# Fitting a nanobody to Glutaredoxin 3

The surface this nanobody covers on Glutaredoxin 3 is formed by helices, where charged side chains lie beside small and bulky nonpolar ones.

Target sequence: MRHFKIITQDDCKYCDRAKALIREMGDTFSEINLSTFTEEARGAFKKRYGTVPQVFLETVRIGGSDDLAAWYAT

Starting nanobody: QVQLVETGGGLVQAGGSLRLSCATSGFTDGFYRLGWYRQAPGKERELVASIIGDVVIKYADSVKGRFTISRDNAKNTISLEMNSLKPDDTAVYYCNIRDLLKPSDNNWGQGTQVTVSS

The two are predicted to dock like this:
């Protein structure tokens, strides 16, 4: 059983898919929803990472929804 | 309106092969787990193989290396190729589709019997 951190926002289809995939594989996650953040904080995030979702396992960035699926497929 | 119809079951000798097919219809755009389950007499239904998002494939330990699940989106079919069959593989095999974004939307076929004789 693993625990991910996933950065999301409201109205995000691929965020929903990433969360559903983690649950289906029997793992857990903590969600950090950028829609609750200030515009400045969202801007800083998007400058560094670009898009949501962003999935992390401990200190390692896995990537977005497709990257997570590829990670589970290996 | 989701419909699943399994075919390809039958009687086969141990060591033999079968290919199961599941014709699917009535599905909309979504995020699905597609799978094959089996149930032997007196036992609970168990996962045999699944595909999530056409990429994440999972097998029961008892069938790894022997069974292969695949999906043909153009033909709307889900297949299970079963090789090196053992008597313990004898069961009714069911095709399943579950919408992972709508968990109560879980769909089953009628089942097809696979019997492996020694």
């Amino acid at each position: 059983m693993r625990h991910f951190k996933i950065i999301t926002q409201d109205d995000c289809k691929y965020c929903d898919r990433a969360k559903a995939l983690i649950r289906e594989m029997g793992d857990t996650f903590s969600e950090i929803n950028l829609s609750t953040f200030t515009e400045e904080a969202r801007g800083a995030f998007k400058k560094r990472y670009g898009t949501v979702p962003q999935v992390f396992l401990e200190t390692v960035r896995i990537g977005g929804s497709d990257d997570l699926a590829a990670w589970y497929a290996t | 309106q989701v419909q699943l119809v399994e075919t390809g079951g039958g009687l086969v000798q141990a060591g033999g092969s079968l290919r199961l097919s599941c014709a699917t219809s009535g599905f909309t755009d979504g995020f699905y787990r597609l799978g094959w389950y089996r149930q032997a007499p007196g036992k609970e239904r168990e996962l045999v193989a699944s595909i999530i998002g056409d990429v994440v494939i999972k097998y029961a330990d008892s069938v790894k290396g022997r069974f292969t699940i695949s999906r043909d989106n153009a033909k709307n079919t889900i297949s299970l190729e079963m090789n090196s069959l053992k008597p313990d593989d004898t069961a009714v095999y069911y095709c399943n589709i579950r919408d992972l974004l709508k968990p109560s939307d879980n769909n089953w076929g009628q089942g097809t019997q696979v019997t492996v004789s020694s």

All structures and binding outcomes here are computed predictions, with no laboratory measurement behind them. Positions run sequentially along each chain and follow no antibody numbering scheme. Each step makes its swaps in the binder's running best, initially the starting nanobody.

## Step 1

Problem: Swap D to S at position 29 in CDR1 and L to Y at position 100 in CDR3. D29 forms a salt bridge with target K13, and L100 rests against target E24. Is this variant predicted to outperform the running best?

Solution: No, it underperforms by far and is dropped. It has no reliable pose, so a lost charge pair and an ill-fitting ring are both possible causes.

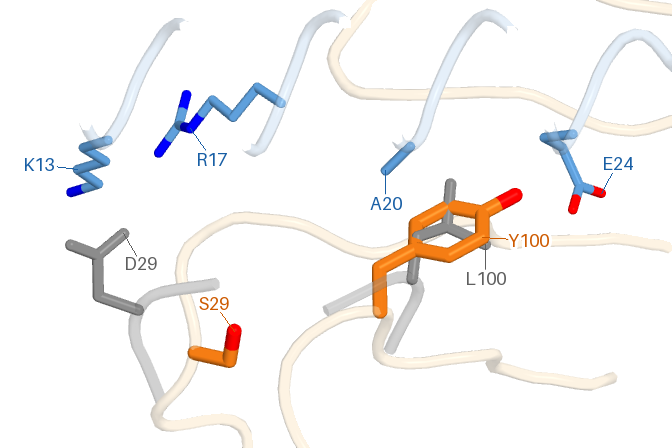
D to S at position 29 and L to Y at position 100, overlaid on the earlier pose near target K13 and E24, with old side chains gray, new ones orange and target residues blue. In every panel, a dashed line is a polar contact in that particular model; the description keeps to bonds found in a majority of the models.

## Step 2

Problem: Swap G to Y at position 30 in CDR1 and I to V at position 52 in CDR2. G30 grazes target R17, and I52 brushes target L21, E24 and M25. What is the predicted binding consequence?

Solution: Decline. The running best stays. The variant's placement is uncertain, leaving no contacts to explain the result.

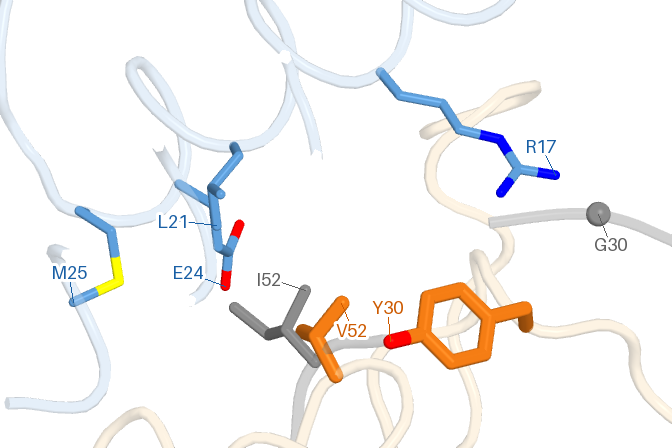
G to Y at position 30 and I to V at position 52, overlaid on the earlier pose near target R17, L21, E24 and M25.

## Step 3

Problem: Swap F to Y at position 31 in CDR1 and V to I at position 56 in CDR2. F31 lies against target R17, A20 and L21, and V56 against target M25, A69 and Y72. What does this do to predicted affinity?

Solution: It raises it, and both swaps carry forward. Y31 keeps only target R17, while I56 meets target L21, A69, Y72 and A73. The larger isoleucine may fill this nonpolar patch better, though neither swap is tested alone.

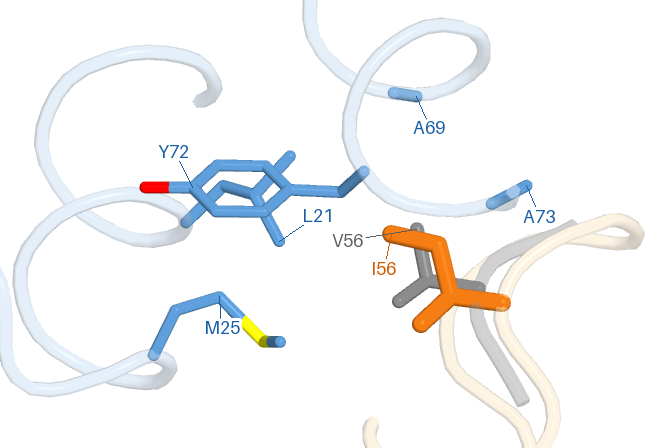
V to I at position 56, with target L21, M25, A69, Y72 and A73.

## Step 4

Problem: Swap only L to Y at position 100, where the leucine leans on target E24. Is the variant predicted to hold the target more tightly?

Solution: Seemingly not; its modelled grip loosens sharply, and L100 stays. As in step 1, no dependable pose emerges. This time the tyrosine alone is responsible, perhaps because its rigid ring cannot fit where leucine does.

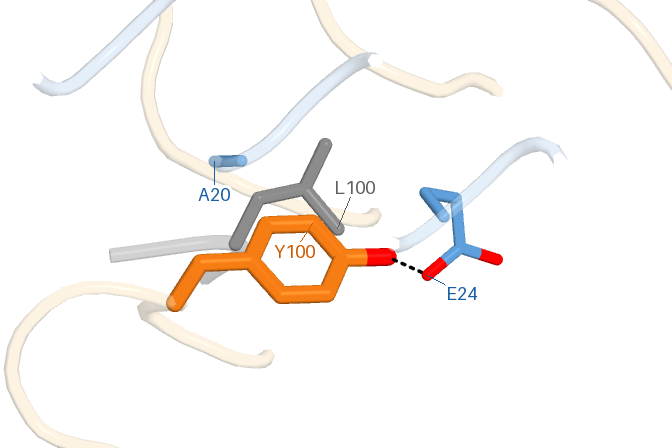
L to Y at position 100, with target A20 and E24.

## Step 5

Problem: Swap R to K at position 33 in CDR1, where the arginine forms a salt bridge with target E24. Would this help or hurt the predicted interaction?

Solution: Help, and K33 joins the running best. Lysine keeps the bridge, and binder R98 gains its own to target E24. Lysine's smaller charged tip may leave room for both to reach the carboxylate.

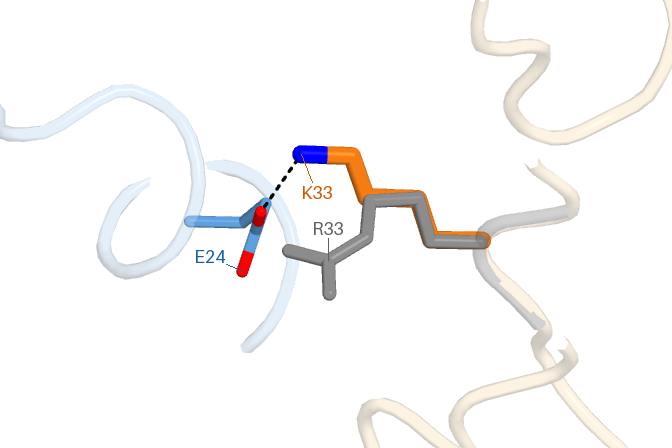
R to K at position 33, with target E24.

## Step 6

Problem: In CDR3, swap R to Y at position 98 and L to G at position 101. R98 pairs with target E24, and L101 lies against target D16. Does this variant beat the running best in predicted binding?

Solution: No, it falls far behind and is discarded. Neither new residue keeps a stable contact. Losing a charge pair and a packing side chain probably explains the drop, in unknown shares.

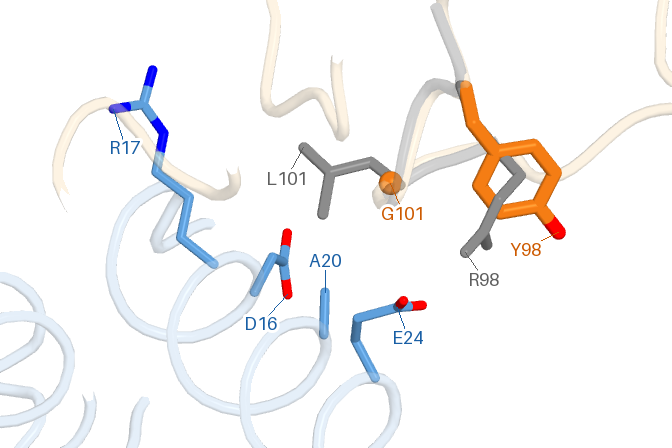
R to Y at position 98 and L to G at position 101, with target D16, R17, A20 and E24.

## Step 7

Problem: Swap V to I at position 55 in CDR2 and S to A at position 104 in CDR3. V55 sits on target A69, while S104 has no lasting target contact. What word describes the effect on predicted binding?

Solution: None. The result is about level, so neither swap is kept. I55 spreads over target A69, A70 and A73, and A104 remains unengaged. Broader contact does not guarantee a gain.

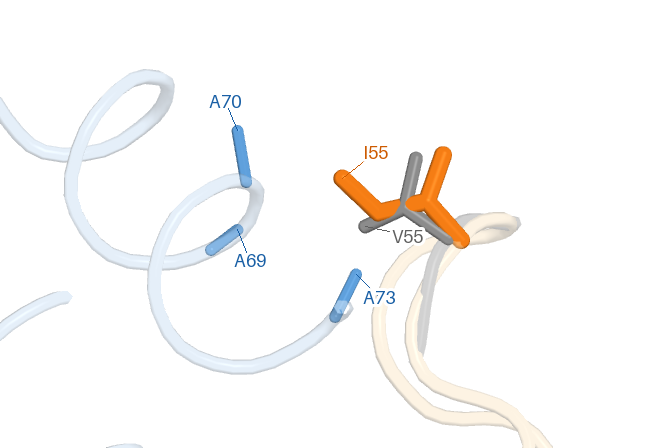
V to I at position 55, with target A69, A70 and A73.

## Step 8

Problem: In CDR2, swap G to A at position 53 and V to I at position 55. G53 makes no consistent target contact, and V55 rests on target A69. What happens to predicted affinity?

Solution: It rises, and both swaps enter the running best. A53 grazes target L21 and A69, and I55 again covers the three target alanines. Binder Y31 gains target L21, while binder I52 shifts from that leucine to target E24. Comparison with step 7 hints that A53 helps seat the loop, but it may need I55 to do so.

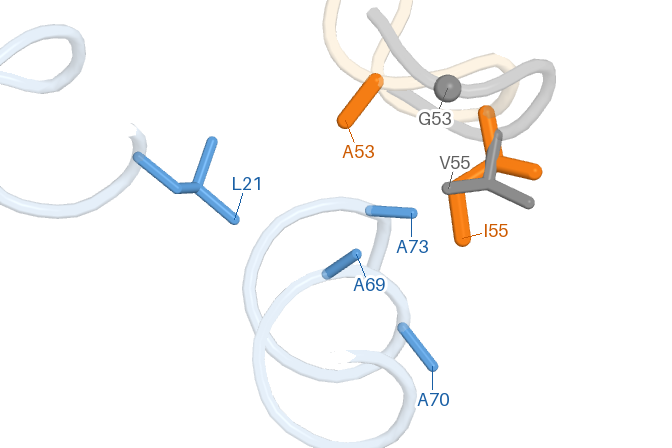
G to A at position 53 and V to I at position 55, with target L21, A69, A70 and A73.

## Step 9

Problem: Swap Y to I at position 31 and I to P at position 55. Y31 touches target R17 and L21, and I55 covers target A69, A70 and A73. Is a tighter hold predicted?

Solution: Seemingly not; the computed grip is far looser, and the running best stands. No trustworthy pose remains. Proline could distort CDR2, but the lost ring is also a suspect.

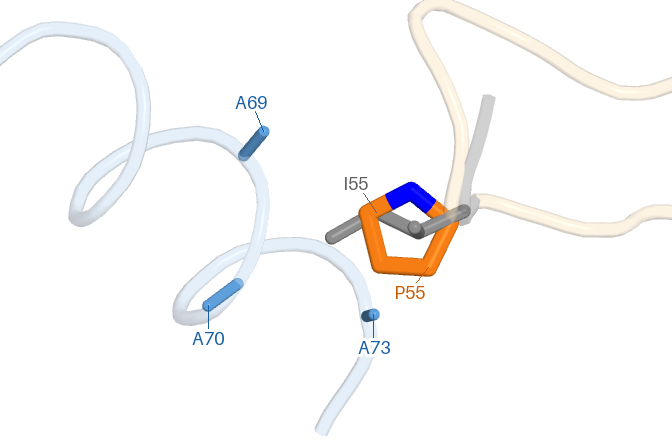
I to P at position 55, with target A69, A70 and A73.

## Step 10

Problem: Swap L to D at position 101, where the leucine now lies along target D16 and R17. Is this expected to help or hurt binding?

Solution: Hurt, so L101 stays. D101 forms a salt bridge with target R17, and binder K33 adds packing against target E24. The new bridge apparently cannot repay the lost leucine packing, and the acidic target D16 may repel aspartate.

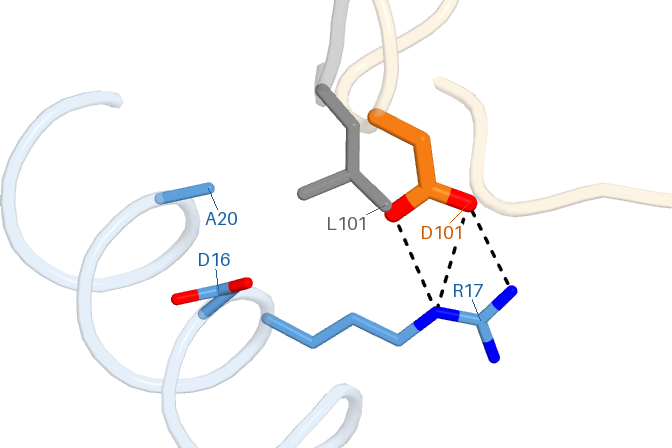
L to D at position 101, with target D16, R17 and A20.

## Step 11

Problem: Swap A to K at position 53 and I to L at position 55. A53 lightly touches target L21 and A69, and I55 spans target A69, A70 and A73. Is the variant predicted to surpass the running best?

Solution: No, it trails badly and is set aside. K53 pairs with target D66 but nears the positive target R17, and L55 reaches only target A69. Binder Y31 and I52 lose packing, while binder K33 and I56 gain some. Repulsion and a poorer fit may both contribute.

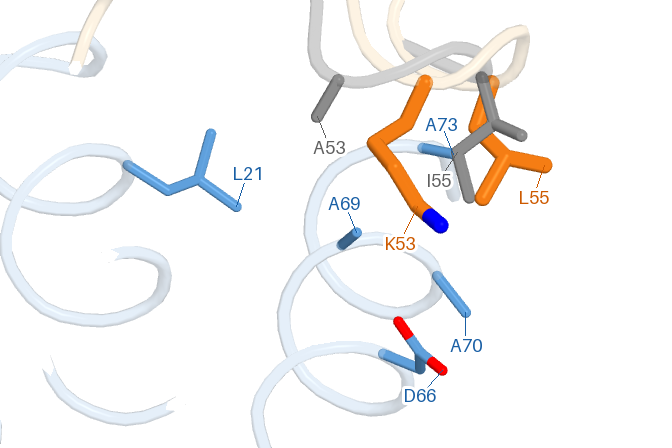
A to K at position 53 and I to L at position 55, with target L21, D66, A69, A70 and A73.

## Step 12

Problem: Swap Y to F at position 31 and K to R at position 33, restoring two starting residues. Y31 contacts target R17 and L21, and K33 bridges to target E24. What is the predicted consequence?

Solution: Decline. The running best is unchanged. F31 adds target A20 and R33 keeps the bridge, but binder R98 loses its pairing with target E24, and binder I52 moves back to target L21. This fits the crowding suggested in step 5, though phenylalanine may also matter.

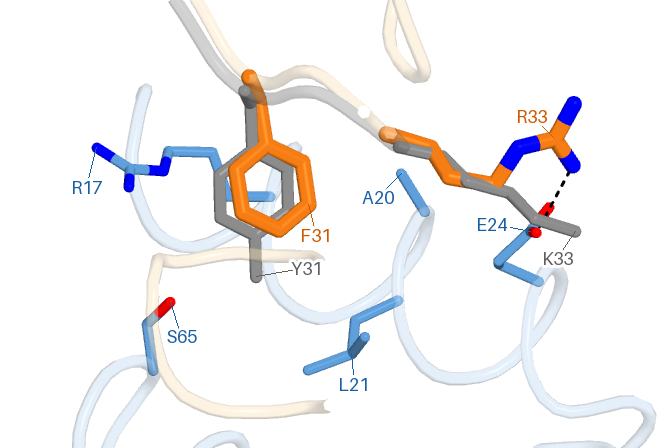
Y to F at position 31 and K to R at position 33, with target R17, A20, L21 and E24.

## Step 13

Problem: Swap only Y to I at position 31, where the ring lies against target R17 and L21. What does that do to computed affinity?

Solution: It lowers it, so Y31 stays. I31 keeps only target R17, and binder I55 loses target A70, although binder D29 gains a salt bridge with target K13. A flat ring probably covers this spot better. The milder drop than in step 9 suggests that proline added harm there.

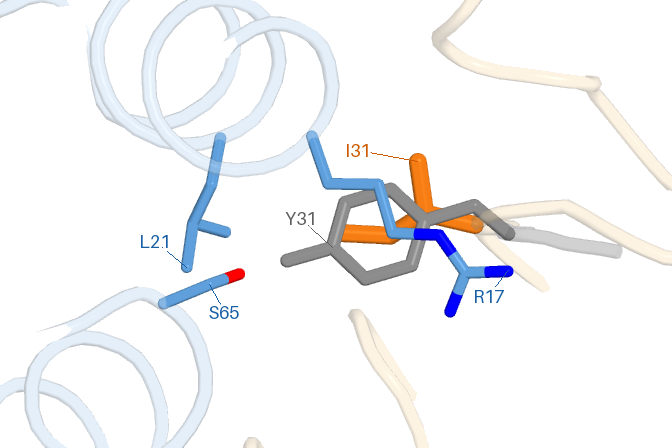
Y to I at position 31, with target R17, L21 and S65.

## Step 14

Problem: Swap K to R at position 58 in CDR2 and N to D at position 106 in CDR3. K58 just brushes target M25, and N106 has no persistent target contact. Does the modelled variant hold on more tightly?

Solution: Seemingly yes, and both swaps carry forward. R58 hydrogen-bonds to the backbone of target Y72, while D106 stays unengaged. Arginine's reach and multiple donor groups offer a plausible explanation, but an indirect effect of D106 cannot be excluded.

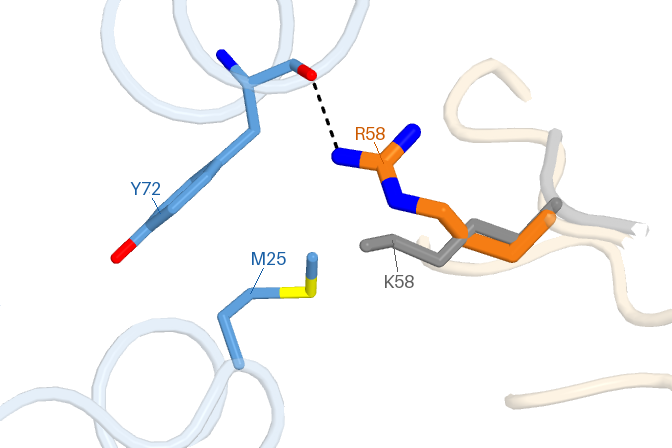
K to R at position 58, with target M25 and Y72.

## Step 15

Problem: Swap I to V at position 52 and I to E at position 55. I52 rests against target E24, and I55 against target A69, A70 and A73. Would the pair help or hurt predicted binding?

Solution: Hurt, and both isoleucines stay. V52 still meets target E24, but E55 reaches only target A69. A charge probably suits the alanine patch poorly, though the smaller valine may cost something too.

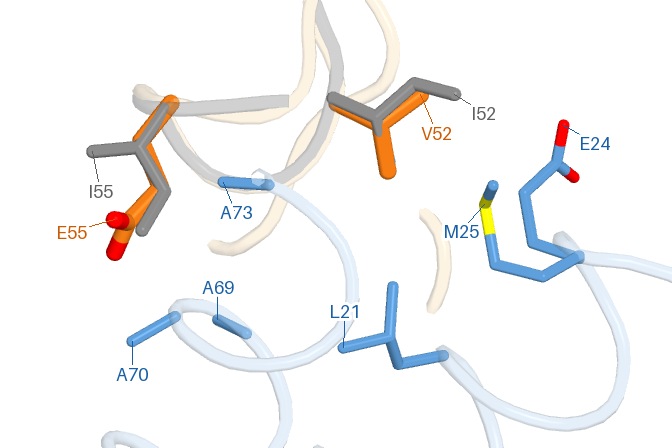
I to V at position 52 and I to E at position 55, with target E24, A69, A70 and A73.

## Step 16

Problem: Swap K to H at position 33 and I to T at position 56. K33 pairs with target E24, and I56 now nestles among target L21, M25, A69, Y72 and A73. Is this variant expected to outperform the running best?

Solution: No, it does much worse and is dropped. H33, shorter and usually neutral, only skims target E24, and binder I52 loses that contact. T56 hydrogen-bonds to the backbone of target A69 and keeps target Y72 and A73, but loses target L21 and M25. Although binder A53 settles against target L21, the lost bridge and nonpolar coverage likely outweigh the gains.

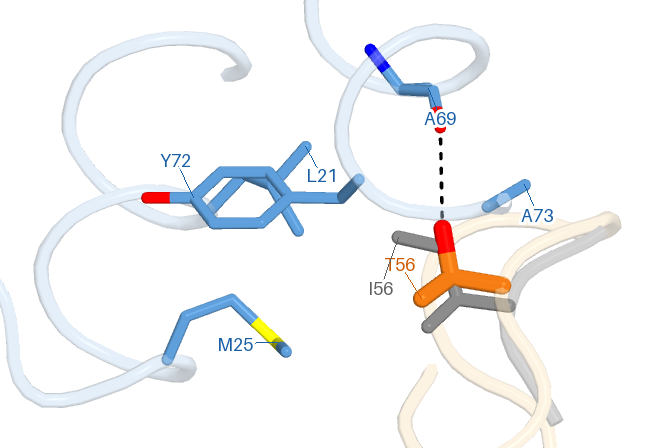
I to T at position 56, with target L21, M25, A69, Y72 and A73.

## Step 17

Problem: Swap I to Y at position 52, where the isoleucine lies against target E24. Which word sums up the predicted effect on binding?

Solution: Decline, and a steep one, so I52 stays. No convincing pose is found. The ring may be too bulky here, but there are no contacts to confirm that.

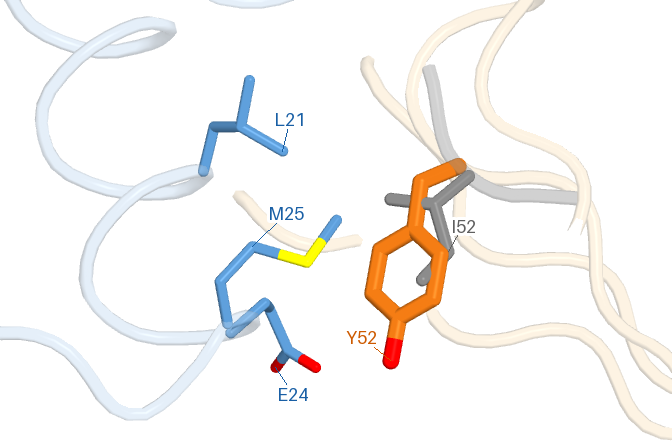
I to Y at position 52, with target L21, E24 and M25.

## The resulting design

The overall best is the design from step 14, which carries Y31, K33, A53, I55, I56, R58 and D106 in place of the starting residues. It is predicted to bind far better than the start, with a confidently modelled interface.

Final nanobody: QVQLVETGGGLVQAGGSLRLSCATSGFTDGYYKLGWYRQAPGKERELVASIIADIIIRYADSVKGRFTISRDNAKNTISLEMNSLKPDDTAVYYCNIRDLLKPSDDNWGQGTQVTVSS

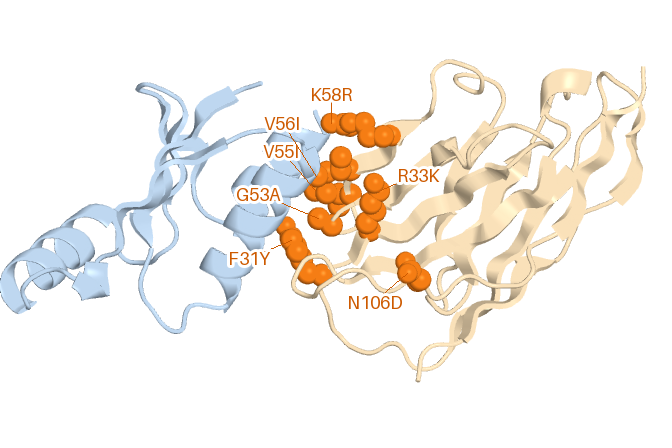
The final complex, with the target pale blue, the binder pale orange and side chains that differ from the start shown as orange spheres.

## What this target wants

The predictions favor two positive binder residues, K33 and R98, pairing with target E24, while binder I52 and L100 pack against it. They favor branched nonpolar side chains on the neighboring patch: binder I55 over target A69, A70 and A73, and binder I56 among target L21, M25, A69, Y72 and A73, with a small alanine at binder position 53.

They also favor an aromatic ring at binder position 31 against target R17 and L21, and leucine at position 101 along target D16 and R17. Binder R58 adds a hydrogen bond to the backbone of target Y72, though its benefit is never isolated.

In the binder, the clearest things to avoid are tyrosine at position 52 or 100, isoleucine at 31 and aspartate at 101, and lysine is preferred to arginine at 33. Paired swaps also caution against lysine at 53, proline, leucine or glutamate at 55, threonine at 56 and losing the positive charge at 33 or 98. On this surface, the predictions do not reward a new salt bridge that comes at the cost of existing packing.